# Editing an antibody Fv against a bacterial lipoprotein

The target is a periplasmic or secreted bacterial lipoprotein, possibly just one domain of it.

Target sequence (residues unprefixed): MSISSREAIRKIEADGWYKAGQTGDHIHFKHPTKPGKATIPHPNKDLTIKTIRSIEKQTGVSLR

Starting Fv (heavy chain H:, light chain L:, each numbered sequentially): VH: EVQLVESGGGLVQPGGSLRLSCAASGFTSSNYEMHWVRQAPGKGLEWVASIVMNKGSTSYADSVKGRFTISADTSKNTAYLQMNSLRAEDTAVYYCAREDHGGLSSIGALHYWGQGTLVTVSS VL: DIQMTQSPSSLSASVGDRVTITCRASQSIRYYLAWYQQKPGKAPKLLIYSASTLQSGVPSRFSGSRSGTDFTLTISSLQPEDFATYYCQQYYGDYFTFGQGTKVEIK

A model of the two together, with the target as the first chain:
């Protein structure tokens, strides 16, 4: 059902998102051609559905 | 500076139990993954288990599922490996190791290693 | 599970030789591959991560490369301190696996 932050990071990095910063356990990502930023809490072996959907909205990348 | 120190190894009979400890110092946060990696005498490295220290979520290699339990005490920055139903093939040096979370693409590479603690399972 | 097949299992070489060690992943792991050096009685030491990025403090004679699922560690001019066992490790997912190791011995 849920995915880990490592899986989420791997998927958005495959789409071209790169680490742009970090606040506490939250890693911030940017994309060279897509607007905005994405944020993934890491490490987290079991992301909440709310967090998964937020990342999908921010990145346009399916995490499932 | 960063240190990882394992303890708790020793000689134990098949079917017995041991608890290993990995004490971490020099880290500023408990929100990190700690790993156990073992090496049987004359053999290669085998990943065993990991835990997110402050969240308690875990992953296990198939070879140890149901027999080993990894846990954490964040107030002591210490991870534990409870090893039950030990078998001769569990004989190994057990290392704890940690990923580097410092914003590098090295997330998942094991940057920090302890010295190892020897577990011998012998009748 | 992602299997890492490392070759050769051992090799003999002389100081000054160019040494090449390979690992093949059973499926795509992109660039999420590390190389470690281990000397007898010591913990492994990280040499390379992200397939080709040299860890701080590691001599420049070590290099890594990737072609698809094939990964190579190269020592351009072997030194006396490089006689050790080398392991590759994938860290793509939440379960890590290591290659079987390559022992580099003096000829």
């Amino acid at each position: 059902m849920s995915i880990s932050s490592r899986e989420a990071i791997r998927k958005i990095e495959a789409d071209g998102w790169y680490k742009a910063g970090q606040t506490g356990d939250h890693i911030h990502f940017k994309h060279p051609t897509k607007p905005g930023k994405a944020t993934i809490p890491h490490p987290n072996k079991d992301l909440t559905i709310k967090t998964i959907r937020s990342i999908e909205k921010q990145t346009g990348v399916s995490l499932r | 500076e960063v240190q990882l120190v394992e303890s708790g190894g020793g000689l134990v009979q098949p079917g017995g139990s041991l608890r290993l400890s990995c004490a971490a110092s020099g880290f500023t946060s408990s929100n990190y993954e700690m790993h156990w990696v073992r090496q049987a005498p004359g053999k290669g490295l085998e990943w065993v288990a990991s835990i997110v220290m402050n969240k308690g979520s875990t992953s296990y290699a198939d070879s140890v599922k149901g027999r080993f339990t990894i846990s954490a005490d964040t107030s002591k920055n210490t991870a534990y490996l409870q090893m039950n139903s030990l078998r001769a093939e569990d004989t190994a040096v057990y290392y704890c190791a940690r990923e580097d979370h410092g914003g590098l693409s090295s997330i998942g590479a094991l940057h920090y290693w302890g010295q190892g603690t020897l577990v011998t399972v012998s009748s | 599970d992602i299997q890492m097949t490392q070759s050769p299992s051992s090799l003999s070489a002389s100081v000054g030789d160019r040494v090449t060690i390979t690992c093949r992943a059973s499926q795509s792991i992109r660039y999420y591959l590390a190389w470690y050096q281990q000397k007898p009685g010591k913990a492994p030491k990280l040499l390379i991560y992200s397939a080709s990025t040299l860890q701080s403090g590691v001599p420049s004679r070590f290099s890594g490369s990737r072609s698809g699922t094939d990964f190579t560690l190269t020592i351009s001019s072997l030194q006396p301190e490089d006689f050790a066992t080398y392991y590759c490790q994938q860290y793509y997912g939440d379960y890590f696996t290591f290659g079987q190791g390559t022992k580099v011995e003096i000829k």

Every structure here, and every gain, loss or lack of change in affinity, is a computational estimate rather than a measurement.

## Variant 1

H:V52L/L:Y92R/L:F96Y decreases predicted affinity, so the starting design remains the parent. In the parent, H:V52 rests against P43 and K45, L:Y92 against R10, and L:F96 against R6. An arginine beside R10 could be repelled, but the variant's placement is too uncertain to show which edit matters.

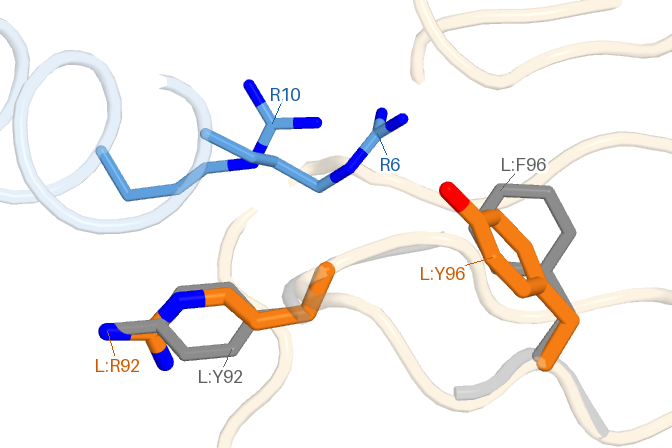
L:Y92R/L:F96Y near R6 and R10, overlaid on the parent's pose, with old side chains gray, new ones orange and target residues blue. In every panel, a dashed line is a polar contact in that particular model; a bond that most other predictions lack is treated as absent in the text.

## Variant 2

L:Y32W is expected to hurt and is dropped. This CDR-L1 tyrosine lies against R10 and hydrogen-bonds to E13. Tryptophan is bulkier and lacks the hydroxyl, so it may not manage both jobs, though no reliable model confirms this.

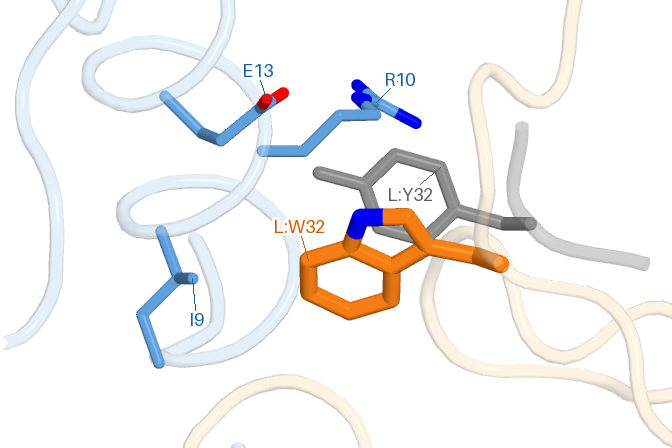
L:Y32W with I9, R10 and E13.

## Variant 3

With H:T58N/L:R30K/L:Y91L, predicted affinity decreases and the parent stays. Beforehand, H:T58 only grazes K45, L:R30 contacts A14, and the L:Y91 backbone hydrogen-bonds to R10. The new complex cannot be modelled with confidence, leaving the cause open.

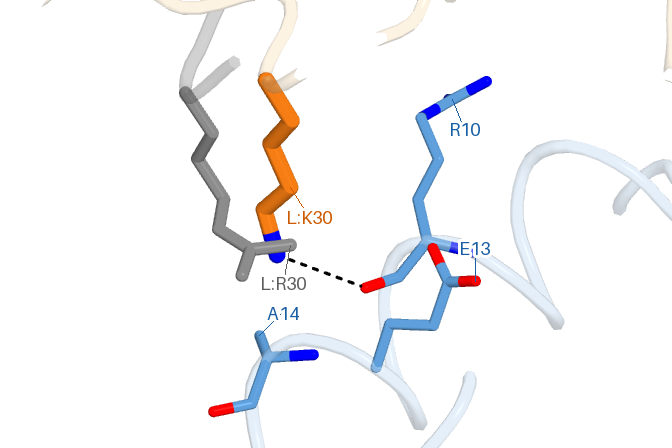
L:R30K with R10, E13 and A14.

## Variant 4

H:N31Y/H:S57N increases predicted affinity and becomes the parent. In CDR-H1, H:Y31 lies against G24 and D25, whereas asparagine touched D25 and P43. In CDR-H2, H:N57 still packs against K45 and adds a hydrogen bond to its backbone.

A flat ring suits the exposed backbone at a glycine, and an amide reaches farther than serine's hydroxyl. Either edit, or both, could supply the gain.

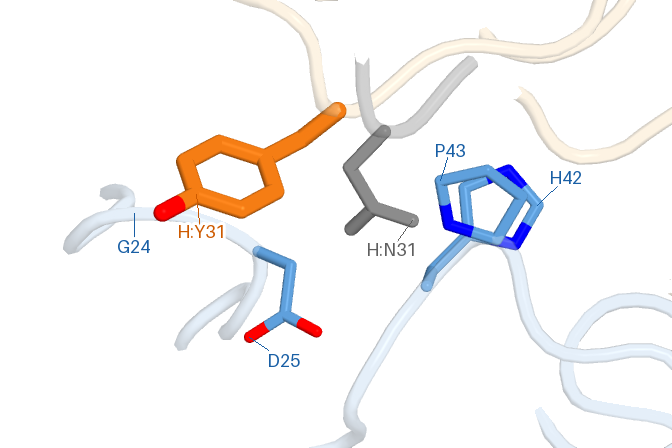
H:N31Y with G24, D25, H42 and P43.

## Variant 5

H:G108D is expected to help and is carried forward. The CDR-H3 glycine hardly reached R6; aspartate packs against it, forms salt bridges with R6 and R10, and hydrogen-bonds to H42.

Pairing an acid with this basic patch plausibly outweighs the accompanying losses: H:E99 gives up its salt bridge to R6, and H:I107 its contacts with R10 and H42.

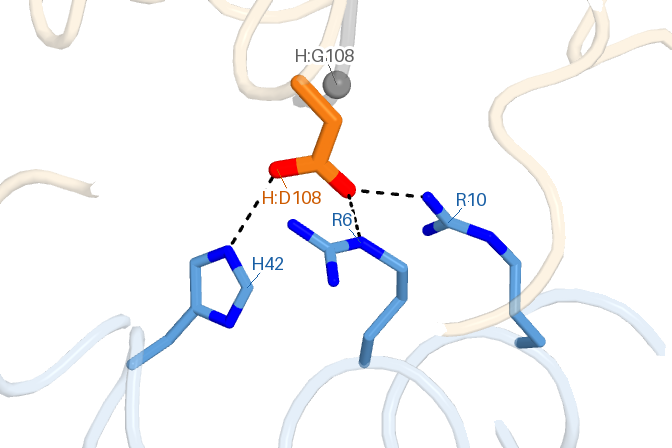
H:G108D with R6, R10 and H42.

## Variant 6

Predicted affinity decreases sharply for H:E33W/H:L104D, which is discarded. In the parent, H:E33 forms salt bridges with R6 and K45 and touches P43, while H:L104 contacts K19. Losing the acid between two positive residues is a likely cost, but the edits are not separated and the pose is unreliable.

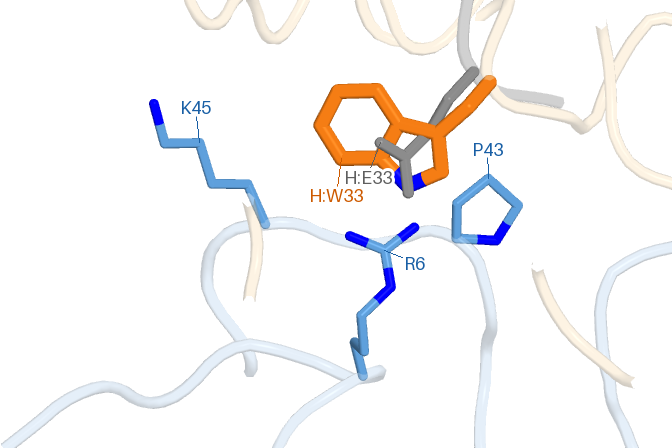
H:E33W with R6, P43 and K45.

## Variant 7

H:D108N/L:Y92F/L:G93T increases predicted affinity, making it the new parent. H:N108 keeps no steady hold on the target, surrendering aspartate's salt bridges. L:F92 retains the packing and backbone hydrogen bond to R10, so neither needs the hydroxyl. L:T93, like glycine, only brushes R6.

Elsewhere, the H:S105 backbone gains a hydrogen bond to K19, and H:S106 now contacts I9 and hydrogen-bonds to E13. The L:Y91 backbone bonds to R6 instead of R10. A resettled CDR-H3 may explain the gain, though no single edit can be credited.

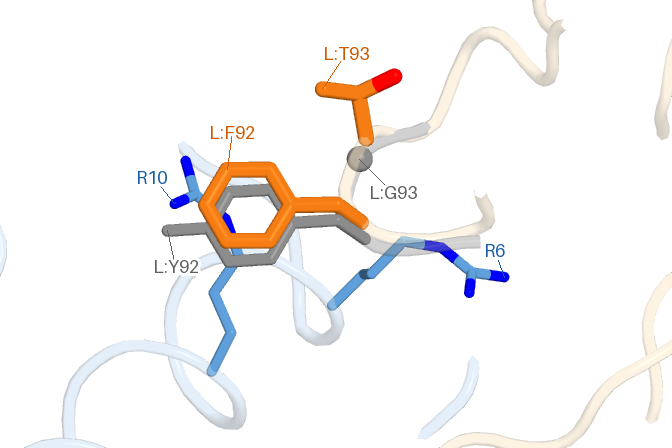
L:Y92F/L:G93T with R6 and R10.

## Variant 8

H:N57D/L:R30Y/L:Y91V is expected to hurt badly and is not kept. All three positions preserve their contacts, with K45, A14 and R6 respectively, while H:S106 loses touch with I27. So small a change in contacts does not account for the drop.

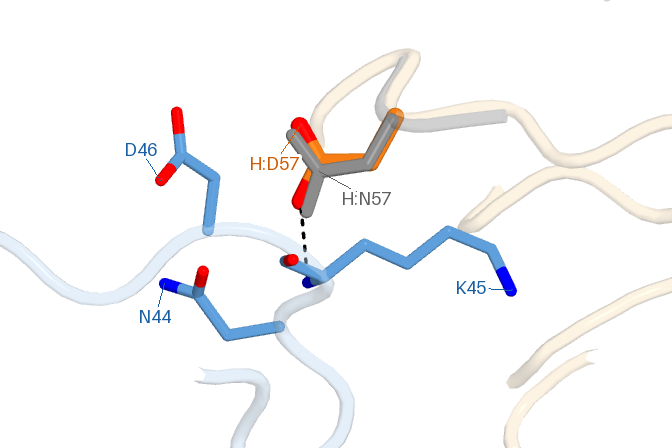
H:N57D with N44, K45 and D46.

## Variant 9

H:Y32M/H:L104G/H:S105D brings a large decrease in predicted affinity, and the parent stands. H:32 and H:104 remain marginal to the interface, and H:D105 keeps the backbone bond to K19. However, H:S106 loses its packing against K19 and I27, suggesting that edits to its neighbours disturb the loop.

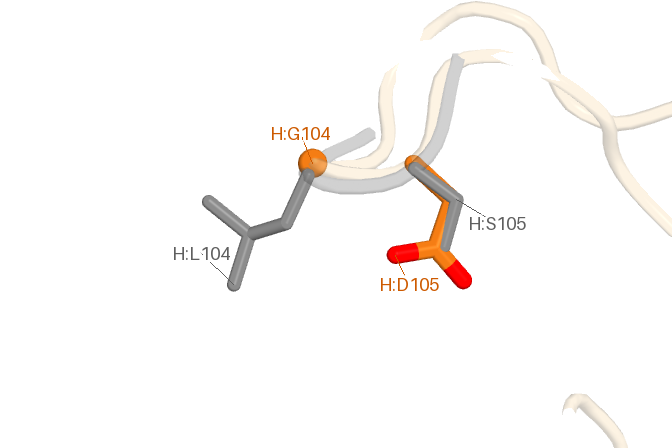
H:L104G/H:S105D, with no target residue near enough to draw.

## Variant 10

H:S105A leaves predicted affinity essentially unchanged, so the parent keeps its serine. The hydrogen bond to K19 comes from the backbone and survives, although H:S106 slips off I9. The hydroxyl at H:105 appears dispensable.

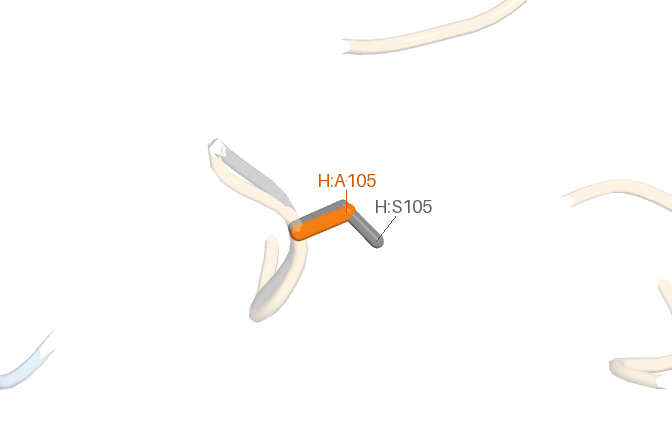
H:S105A, with no target residue within drawing range.

## Variant 11

For H:E33R/H:I107R/L:Y91L, predicted affinity decreases steeply, and the edits are rejected. Arginines replace both the acid that pairs with R6 and K45 and the isoleucine lying against R6 and I9. L:Y91 also bonds to R6 in the parent, through its backbone. Charge repulsion is plausible, but there is no trustworthy pose to check.

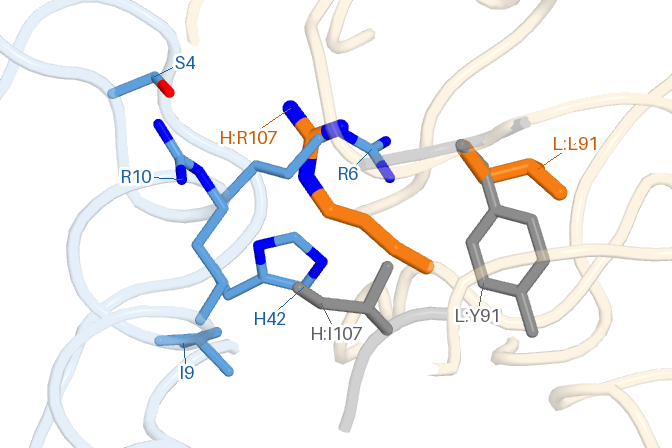
H:I107R/L:Y91L overlaid on the parent's pose, with S4, R6, I9, R10 and H42.

## Variant 12

H:N57D/H:S105F is expected to hurt considerably and is set aside. H:D57 keeps asparagine's contacts with K45 without adding a salt bridge. H:F105 loses the backbone bond to K19 that serine, alanine and aspartate all make, perhaps because its bulk shifts the loop. Since H:N57D also appears in variant 8, it may share the blame.

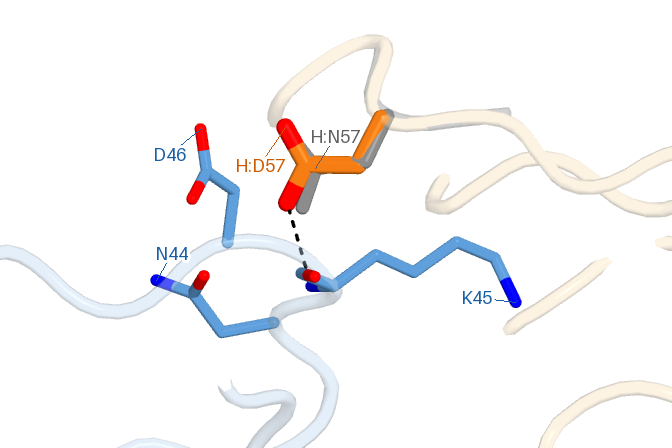
H:N57D beside N44, K45 and D46.

## Variant 13

H:G103R/H:S106R greatly decreases predicted affinity; the parent is retained. The H:G103 backbone bond to K19 disappears. H:S106 nestles among I9, K19, I27 and F29 and hydrogen-bonds to E13, whereas arginine merely grazes E13. This partly hydrophobic site probably lacks room for a long, charged side chain.

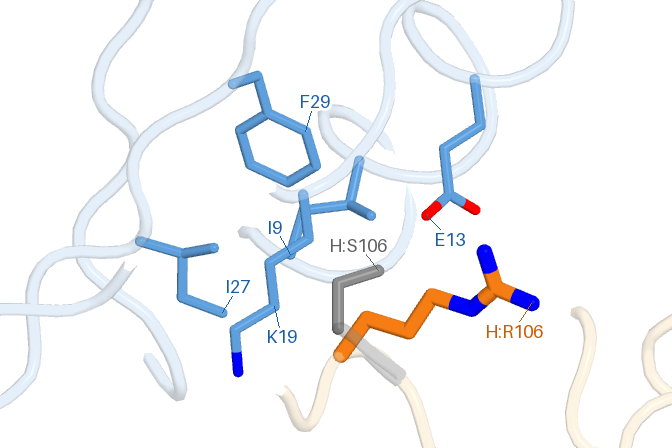
H:S106R with I9, E13, K19, I27 and F29.

## Variant 14

A large decrease in predicted affinity follows H:Y31K/H:S50A/H:S106R, which goes no further. The edits remove the ring against G24 and D25, the hydroxyl bonded to K45, and the small serine beside I27. Any of these could matter, and the variant's position on the target is uncertain.

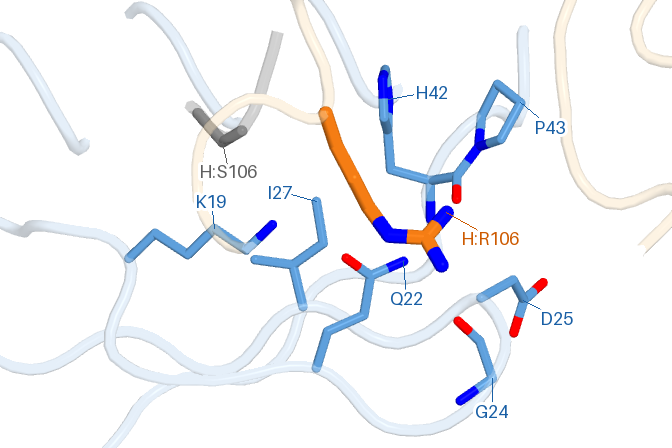
H:S106R overlaid on the parent's pose, with K19, Q22, G24, D25, I27, H42 and P43.

## Variant 15

H:Y31Q/H:S50G/H:I107T is expected to hurt substantially, so the parent is unchanged. H:Q31 hydrogen-bonds to the D25 backbone but leaves G24, and H:G50 loses the bond to K45. H:T107 trades packing on R6 and I9 for contacts with R10 and H42.

The light chain gains polar contacts with R10 and E13, while L:Y31 loses its bond to E13 and H:S106 leaves I27. The new bonds apparently cannot make up for what is lost.

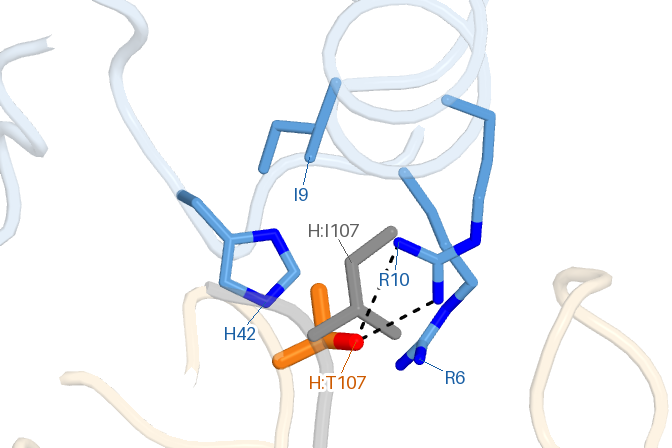
H:I107T with R6, I9, R10 and H42.

## Variant 16

Predicted affinity decreases markedly with H:Y31T/H:V52I/H:E99Q, which is not adopted. H:T31 touches P43 instead of G24 and D25, and H:99 stays peripheral. The larger H:I52 adds contact with N44, but H:K55 loses its own, H:N57 loses its hydrogen bond to K45, and H:S59 stops packing there. Crowding in CDR-H2 may contribute, alongside the missing ring.

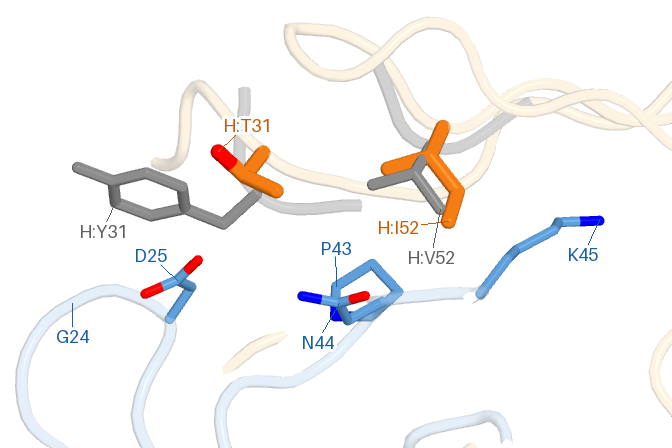
H:Y31T/H:V52I with G24, D25, P43, N44 and K45.

## Variant 17

H:Y31F/H:S59R strongly decreases predicted affinity and is also dropped. Phenylalanine preserves the ring that meets G24 and D25, while arginine puts a positive charge where serine hydrogen-bonds to K45. Repulsion is the more obvious suspect, but without a dependable pose or separate edits, the lost tyrosine hydroxyl cannot be ruled out.

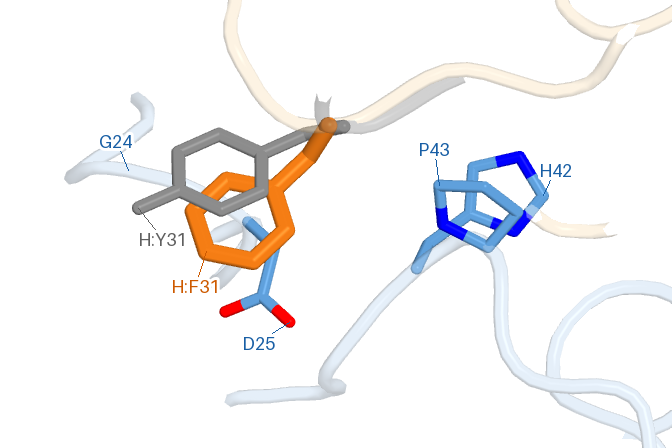
H:Y31F overlaid on the parent's pose, with G24, D25, H42 and P43.

## The resulting design

The best design is variant 7, which differs from the start by H:N31Y/H:S57N/H:G108N/L:Y92F/L:G93T. Its predicted affinity is far higher, and its interface is modelled with confidence.

Final sequence: VH: EVQLVESGGGLVQPGGSLRLSCAASGFTSSYYEMHWVRQAPGKGLEWVASIVMNKGNTSYADSVKGRFTISADTSKNTAYLQMNSLRAEDTAVYYCAREDHGGLSSINALHYWGQGTLVTVSS VL: DIQMTQSPSSLSASVGDRVTITCRASQSIRYYLAWYQQKPGKAPKLLIYSASTLQSGVPSRFSGSRSGTDFTLTISSLQPEDFATYYCQQYFTDYFTFGQGTKVEIK

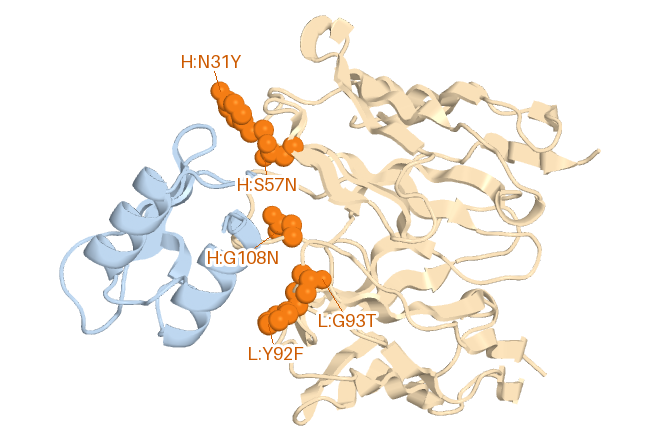
The final complex, with the target pale blue, the binder pale orange and side chains that differ from the start as orange spheres.

## What this target wants

The predictions favor acids and small polar groups around R6 and K45. H:E33 and L:D94 form salt bridges with both, while H:S50, H:N57 and H:S59 hydrogen-bond to K45, with a compact H:V52 alongside. An acid at H:108 is expected to help in one setting, yet the best design does without it.

They also favor aromatic rings at H:Y31 against G24 and D25, L:Y32 and L:F92 against R10, and L:F96 against R6. In CDR-H3, small residues at H:103, H:105 and H:106 appear to let the loop approach K19 and I27, with hydrophobic H:I107 against R6 and I9. Serine and alanine serve about equally at H:105.

Avoid new arginines near the target's basic residues, bulk in the tight part of CDR-H3, and tryptophan at L:32. Every variant replacing H:E33, H:Y31 or H:N57 is also expected to hurt. Apart from L:Y32W, these warnings rest on combined edits, so they are less certain for any one position.